Mutating a minibinder against an HTH luxR-type domain-containing protein

Target, a Streptosporangiaceae protein or possibly one domain of it: MRMRTVVHSSVLDDDVKAARLRELHAAGDLHRVIDEQVQQLLVFDHAVAFLRITPVAYSPGALVIRQQSLITALIDLFELTWSRAREVTEPTPRLTPREREVLALMAEGRSNGAIAGALSITEAAVGKHVASLFAKLELPATQDDNRRVLAVLAHLRGTAR

Starting binder, 81 residues: SEERRARYKAAIEKLKEREKEFDEHTAEEVREDLKALARLVKAGAEDPEIDAELILIGYLLMDATEGKVYGSPDVMVDFED

A model of the two together, with the target as the first chain:
């Protein structure tokens, strides 16, 4: 049997955890990271799924799903998340967690003002994160001024670290 | 069928004993327990009581994955290599 795991990219900010995930990945227990929050989901082929839910008054936490069309939908969700996630590879120069959040919102088509609102920070702070992520992606200013488009393409291709 | 049910009950009890040490699971132990649960799920449960125990073990393993290395991971387990 094979296992595939997607975790939030913040796990890479802990060098011990990052090294452990890379060891598991290299051994065939594949791991990827994504900049958006994941909802804890365990899927066991087409047989059963377990989904973490927000606690409600009488239930602290998980659904068991055996209905086949729901399992298929959750598998499709996992595969979409997997396709958007990036592999845990050897360290390269990386975007900070904040820079990754800014890039993800930029890829949704949001302006710097909208990003500032979404993250509860100033537009000036967003501008600093944008400049930093352009530098890390090696996107120099040009006359065509298309760095925002190139950064979004790098994000969608999974080359934005 | 009785032999198959006895095997399931034995494997379930083994996983329950490991889960009593829940706070002490390493990431590697959680991975092995996920594989053990996957084998039981693949073999099928035809007895409602055995099925209820598999579900409880699945809940406990969700808590272990959240509390360990992974911080609320999405995990896909494919029964085929």
């Amino acid at each position: 049997m094979r296992m595939r795991t997607v975790v939030h990219s913040s796990v890479l900010d802990d060098d011990v955890k990052a090294a452990r995930l890379r060891e598991l990945h290299a051994a065939g227990d594949l791991h990827r990271v994504i900049d958006e929050q994941v909802q804890q989901l365990l899927v066991f082929d087409h047989a059963v799924a377990f989904l973490r839910i927000t606690p409600v008054a009488y239930s602290p936490g998980a659904l068991v799903i055996r209905q086949q069309s729901l399992i298929t939908a959750l598998i499709d969700l996992f595969e979409l998340t997997w396709s958007r996630a990036r592999e845990v590879t050897e360290p390269t120069p990386r975007l900070t967690p904040r820079e990754r959040e800014v890039l993800a919102l930029m890829a949704e088509g949001r302006s710097n003002g909208a990003i500032a609102g979404a993250l509860s920070i100033t537009e000036a702070a967003v501008g600093k994160h944008v400049a930093s992520l352009f530098a890390k992606l090696e996107l120099p200013a040009t006359q065509d001024d298309n760095r925002r488009v190139l950064a979004v393409l790098a994000h969608l291709r999974g080359t934005a670290r | 069928s009785e032999e198959r049910r006895a095997r399931y009950k034995a494997a379930i009890e083994k996983l329950k004993e490991r889960e009593k040490e829940f706070d002490e699971h390493t990431a590697e132990e959680v991975r092995e327990d996920l594989k053990a649960l996957a084998r039981l799920v693949k073999a099928g449960a035809e007895d409602p009581e055995i099925d209820a125990e598999l579900i409880l073990i699945g809940y406990l393993l969700m808590d272990a994955t959240e509390g360990k290395v992974y911080g609320s991971p999405d995990v896909m387990v494919d029964f085929e290599d």

The site centres on target strands bearing hydrophobic Met3, Leu42, Phe44 and Phe50, with charged Arg4, Asp29, Asp45 and Arg52 nearby. The binder lays helices 2 and 3 across this surface and pairs its terminal strand with the target's strands. All structures and binding effects here are predictions, not measurements, and may be mistaken. Every mutation is in the binder, and each step starts from the best design so far.

1. Aspartate 51 to tryptophan, methionine 76 to tryptophan and valine 77 to glutamate are expected to hurt badly. Originally, loop residue Asp51 forms a salt bridge with target Arg66, while strand residues Met76 and Val77 meet target Phe78 and Phe44, respectively. The variant cannot be placed reliably. Added bulk and charge may disrupt strand pairing, but no single mutation can be blamed.

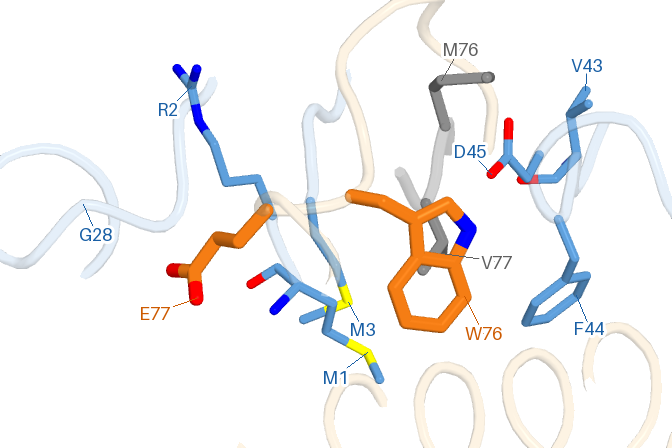
Methionine 76 to tryptophan and valine 77 to glutamate on the earlier pose near target Met3 and Phe44, with old side chains gray, new ones orange and target residues blue. Only one of the repeated predictions is pictured each time, with dashes for its possible hydrogen bonds; the text follows the consensus of the predictions, so the two can differ.

2. Leucine 37 to lysine, glutamate 66 to alanine and phenylalanine 79 to isoleucine are expected to hurt. Leu37 in helix 2 and Phe79 in the strand both touch target Phe44, and neither replacement does. Ala66 trades a salt bridge with target Arg52 for a backbone hydrogen bond to target Lys17, and the pose shifts. Poorer cover of target Phe44 may matter, although binder Leu34 moves against it.

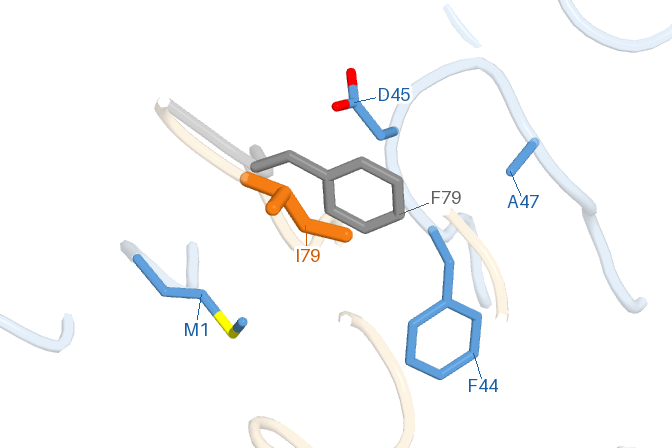
Phenylalanine 79 to isoleucine, with target Met1, Phe44 and Asp45.

3. Together, lysine 35 to glutamine, alanine 38 to phenylalanine and tyrosine 59 to tryptophan are expected to hurt. In helix 2, Gln35 loses target Met3, and Phe38 reaches no new partner. In helix 3, Tyr59 rests against target Ala62 and Val64, whereas Trp59 only grazes target Pro60. The larger rings may fit this surface poorly.

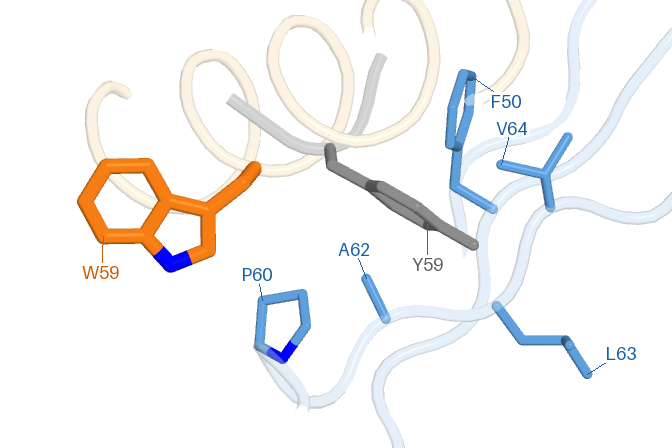
Tyrosine 59 to tryptophan, with target Pro60, Ala62 and Val64.

4. Changing aspartate 51 to glutamate, valine 75 to phenylalanine and phenylalanine 79 to tryptophan is expected to hurt greatly. Binder Val75 normally pairs with target Leu41 and Val43 and leans on target Leu42. Since Glu51 keeps its charge, crowding along the strand seems the likelier cause, but there is no dependable complex to inspect.

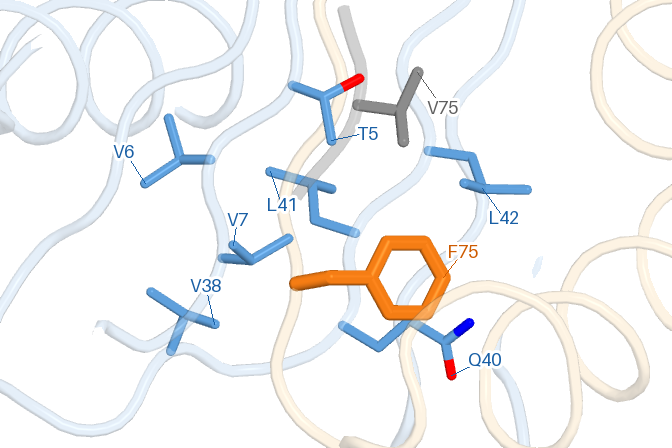
Valine 75 to phenylalanine on the earlier pose, near target Leu41 and Leu42.

5. Lysine 35 to proline, valine 41 to glutamine and aspartate 63 to alanine are expected to hurt severely. Beforehand, Lys35 touches target Met1 and Met3, Val41 meets target Val48, and Asp63 in helix 3 pairs with target Arg52. No trustworthy arrangement emerges. Proline could distort helix 2, glutamine makes a hydrophobic contact polar, and alanine cannot form a salt bridge.

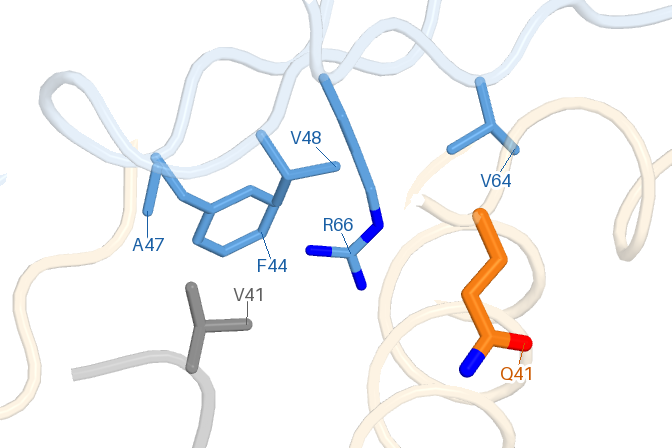
Valine 41 to glutamine on the earlier pose, near target Phe44 and Val48.

6. The combination of leucine 37 to glutamate, aspartate 74 to glutamate and valine 77 to leucine is expected to hurt badly. Leu37 and Val77 originally adjoin target Phe44, while loop residue Asp74 fits against target Val38, Leu41 and Phe78. The variant's placement is uncertain. A charge beside target Phe44, or longer side chains in close quarters, could be responsible.

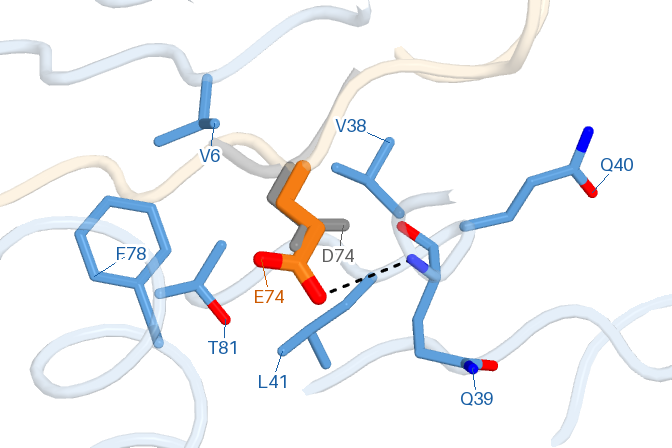
Aspartate 74 to glutamate, with target Val38, Leu41 and Phe78.

7. Aspartate 51 to asparagine, aspartate 63 to valine and glutamate 80 to phenylalanine are expected to hurt greatly. The aspartates' neutral replacements cannot keep the salt bridges to target Arg66 and Arg52, while Glu80 only brushes target Met1 and Arg2 to begin with. Lost charge pairing is a reasonable inference, though the variant has no reliable position.

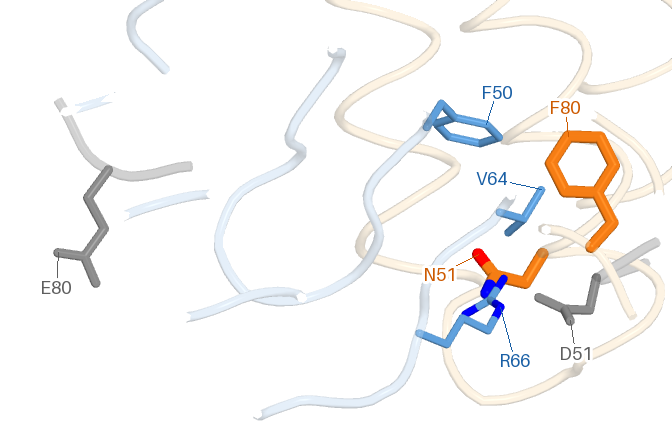
Aspartate 51 to asparagine and glutamate 80 to phenylalanine on the earlier pose, with target Val64 and Arg66.

8. Mutating aspartate 63 to tryptophan, tyrosine 70 to isoleucine and valine 75 to serine is expected to hurt severely. This removes an acid facing target Arg52, a ring against target Leu21 and Leu24, and a hydrophobic partner of target Leu42. Without a credible complex, these losses cannot be weighed separately.

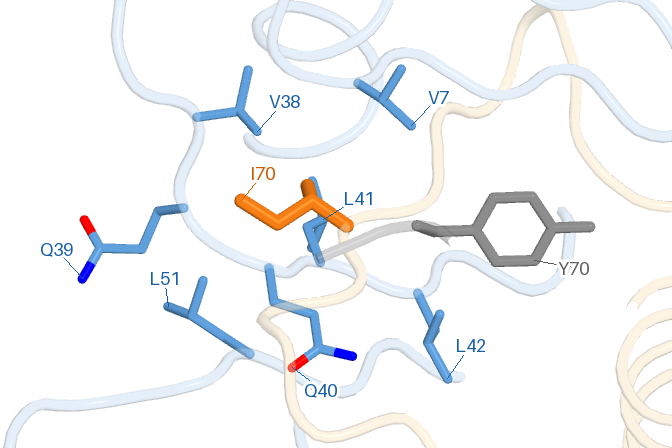
Tyrosine 70 to isoleucine on the earlier pose, with target Val7, Gln40 and Leu42.

9. Leucine 37 to tryptophan, methionine 76 to glycine and phenylalanine 79 to lysine are expected to hurt. In a shifted pose, Trp37 extends beyond target Phe44 to target Leu42 and Phe50, but Gly76 and Lys79 make no lasting contact. Losing the strand's hydrophobic anchors probably outweighs the helix's gain. The starting binder remains the best design so far.

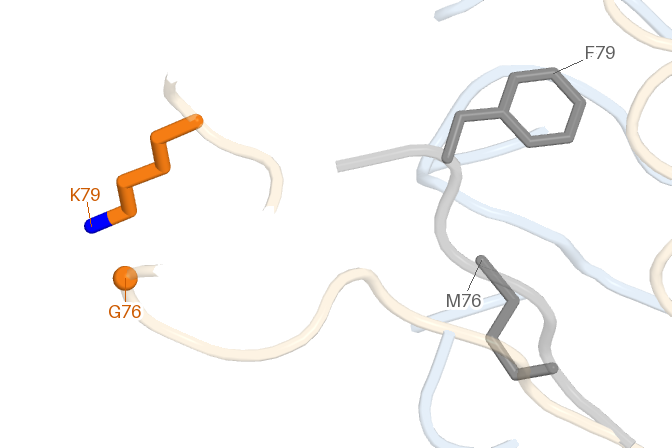
Methionine 76 to glycine and phenylalanine 79 to lysine, with the old binder on the new pose and no target residue within drawing range.

10. Arginine 31 to phenylalanine, aspartate 63 to glutamine and glutamate 80 to leucine are expected to hurt badly. Arg31 in helix 2 forms a salt bridge with target Asp29 and a hydrogen bond to target Thr5, which a phenyl ring cannot replace. Gln63 lacks the charge that complements target Arg52. Either loss may explain why the variant finds no convincing position.

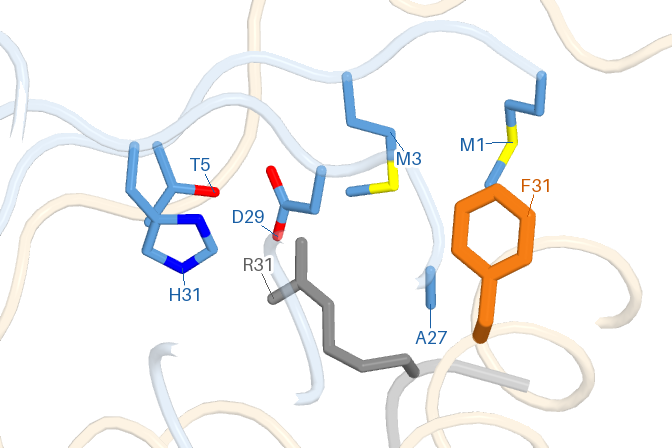
Arginine 31 to phenylalanine, with target Met3, Thr5 and Asp29.

11. Valine 41 to methionine, leucine 60 to aspartate and glycine 67 to lysine are expected to help. Where Val41 reaches only target Val48, the longer, flexible Met41 also meets target Phe44 and Phe50. Positions 60 and 67 in helix 3 have no consistent target contact before or after, so Met41 is the likeliest contributor, though it is not tested alone. Binder Tyr70 also gains a hydrogen bond to target His31. All three mutations are carried forward.

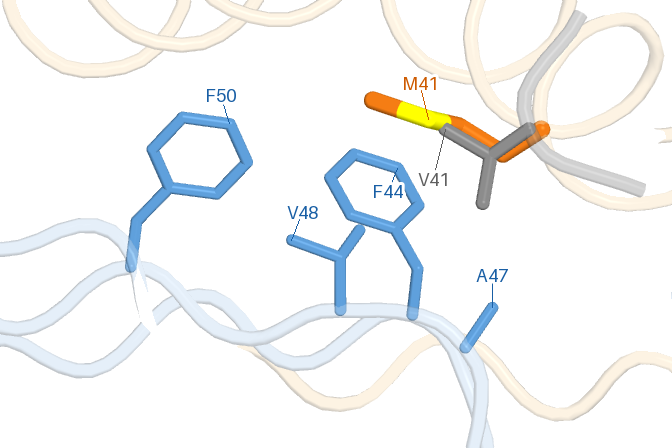
Valine 41 to methionine, with target Phe44, Val48 and Phe50.

12. Glycine 58 to alanine, tyrosine 70 to glutamine and glutamate 80 to aspartate are expected to hurt. Tyr70 lies against target Val7, Leu21 and His31, whereas Gln70 only skims target Val7 and Val11. Ala58 in helix 3 makes fuller contact with target Phe50, and Asp80 stays peripheral. The lost ring or the added bulk at 58 could contribute, and none of these mutations is kept.

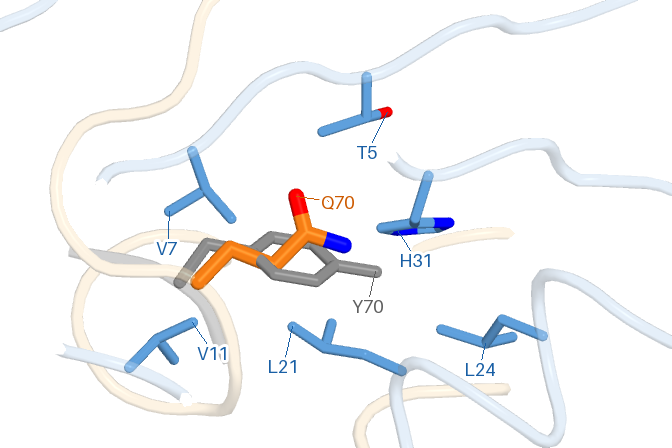
Tyrosine 70 to glutamine, with target Val7, Leu21 and His31.

13. As a set, glycine 58 to asparagine, aspartate 78 to isoleucine and phenylalanine 79 to tryptophan are expected to hurt. Asn58 meets target Phe50. Ile78 loses the salt bridge to target Arg4 and switches backbone partner from target Arg2 to Arg4, while Trp79 pairs with target Val43 and Asp45, suggesting that the strand slides. Binder Leu37 loses target Phe44. These mixed changes do not clearly explain the result.

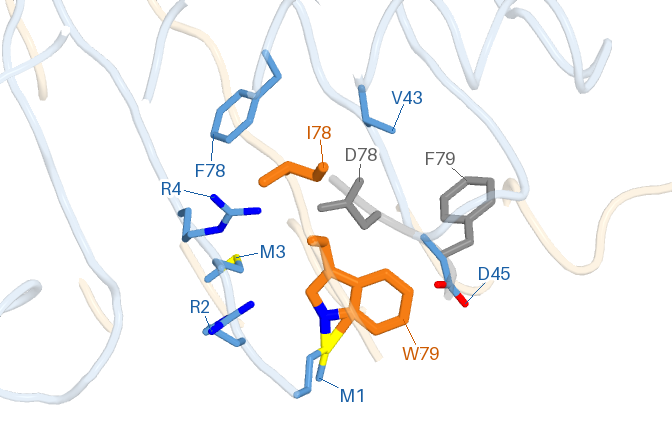
Phenylalanine 79 to tryptophan and aspartate 78 to isoleucine, with the old binder on the new pose, near target Arg4 and Asp45.

14. Phenylalanine 22 to leucine, alanine 27 to valine and tyrosine 59 to methionine are expected to help. Met59 keeps target Ala62 and adds target Phe50, perhaps because a flexible chain fits here better than a ring. Position 22 in helix 1 has no stable contact either way, and Val27 exchanges alanine's contact with target Arg20 for light touches on target Arg20 and Leu24. All three join the best design so far.

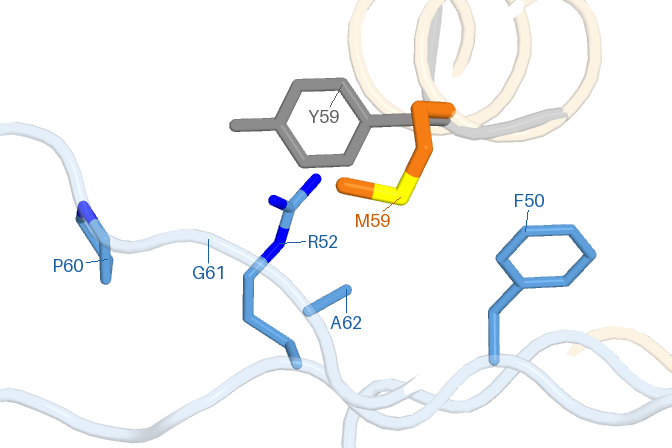
Tyrosine 59 to methionine, with target Phe50 and Ala62.

15. Changing lysine 42 to arginine, glycine 44 to isoleucine and glutamate 66 to asparagine is expected to help. In helix 2, Lys42 touches target Met1, whereas Arg42 lies against target Phe44 and forms a salt bridge with target Asp45, plausibly a better match. Binder Ile44 makes no regular contact, and Asn66 gives up the salt bridge to target Arg52. The pose shifts, pairing binder Asp23 with target Arg20. All three mutations are kept.

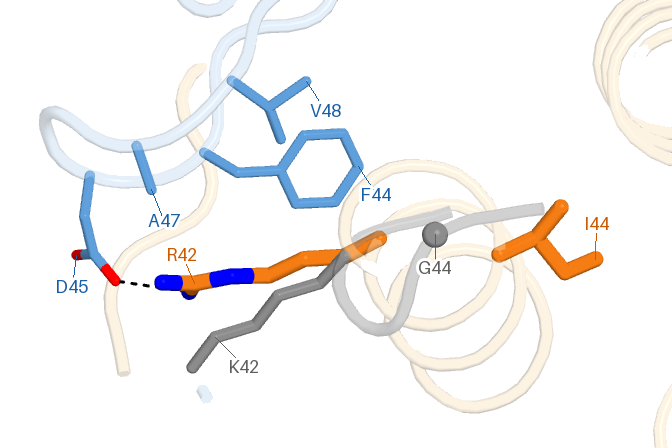
Lysine 42 to arginine and glycine 44 to isoleucine, with the old binder on the new pose, near target Phe44 and Asp45.

16. Aspartate 23 to glutamate, tyrosine 70 to aspartate and glutamate 80 to tyrosine are expected to make little difference. Glu23 loses the salt bridge to target Arg20, and Asp70 retains only target Val7. Tyr80 trades a salt bridge with target Arg4 for packing along target Arg2, Met3 and Arg4. Gains and losses may cancel, and the mutations are not kept.

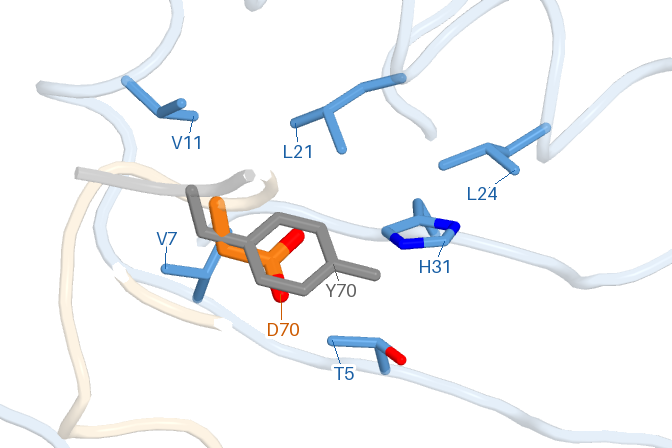
Tyrosine 70 to aspartate, with target Val7, Leu21 and His31.

The best design overall combines steps 11, 14 and 15 and is predicted to bind far better than the start: SEERRARYKAAIEKLKEREKELDEHTVEEVREDLKALARLMRAIAEDPEIDAELILIGMDLMDATNKKVYGSPDVMVDFED

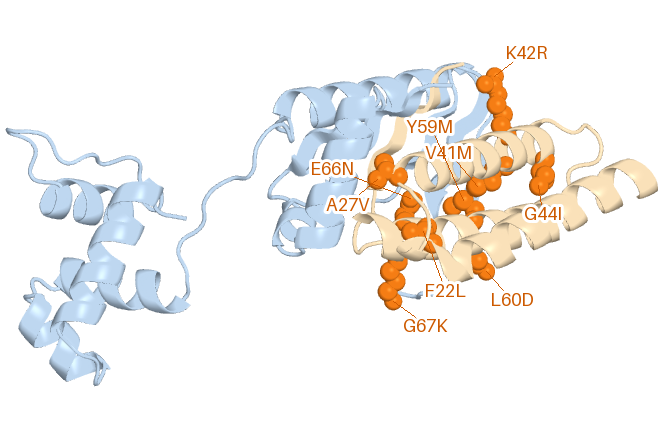
The final complex, with the target pale blue, the binder pale orange and side chains that differ from the start as orange spheres.

The predictions favor a binder strand that pairs with target Arg2, Arg4 and Val6 on one side and target Leu41, Val43 and Asp45 on the other. Its register ends up about two residues from the original, with hydrophobic Val75, Met76, Val77 and Phe79 still against the target. On the binder's helices, they favor flexible methionines at 41 and 59 against target Phe50, and arginine at 42 across target Phe44 and Asp45. Complementary charges surround this core: binder Arg31 with target Asp29, binder Asp23 with target Arg20, and binder Asp60 and Asp63 with target Arg52.

The predictions disfavor removing the binder's acid at 63, replacing its Leu37, Asp51 or hydrophobic strand residues, and enlarging its Gly58. Binder Glu66 appears dispensable, and Tyr70 can be replaced in at least one combination. Because the mutations always come in groups, each preference for a single position remains an inference.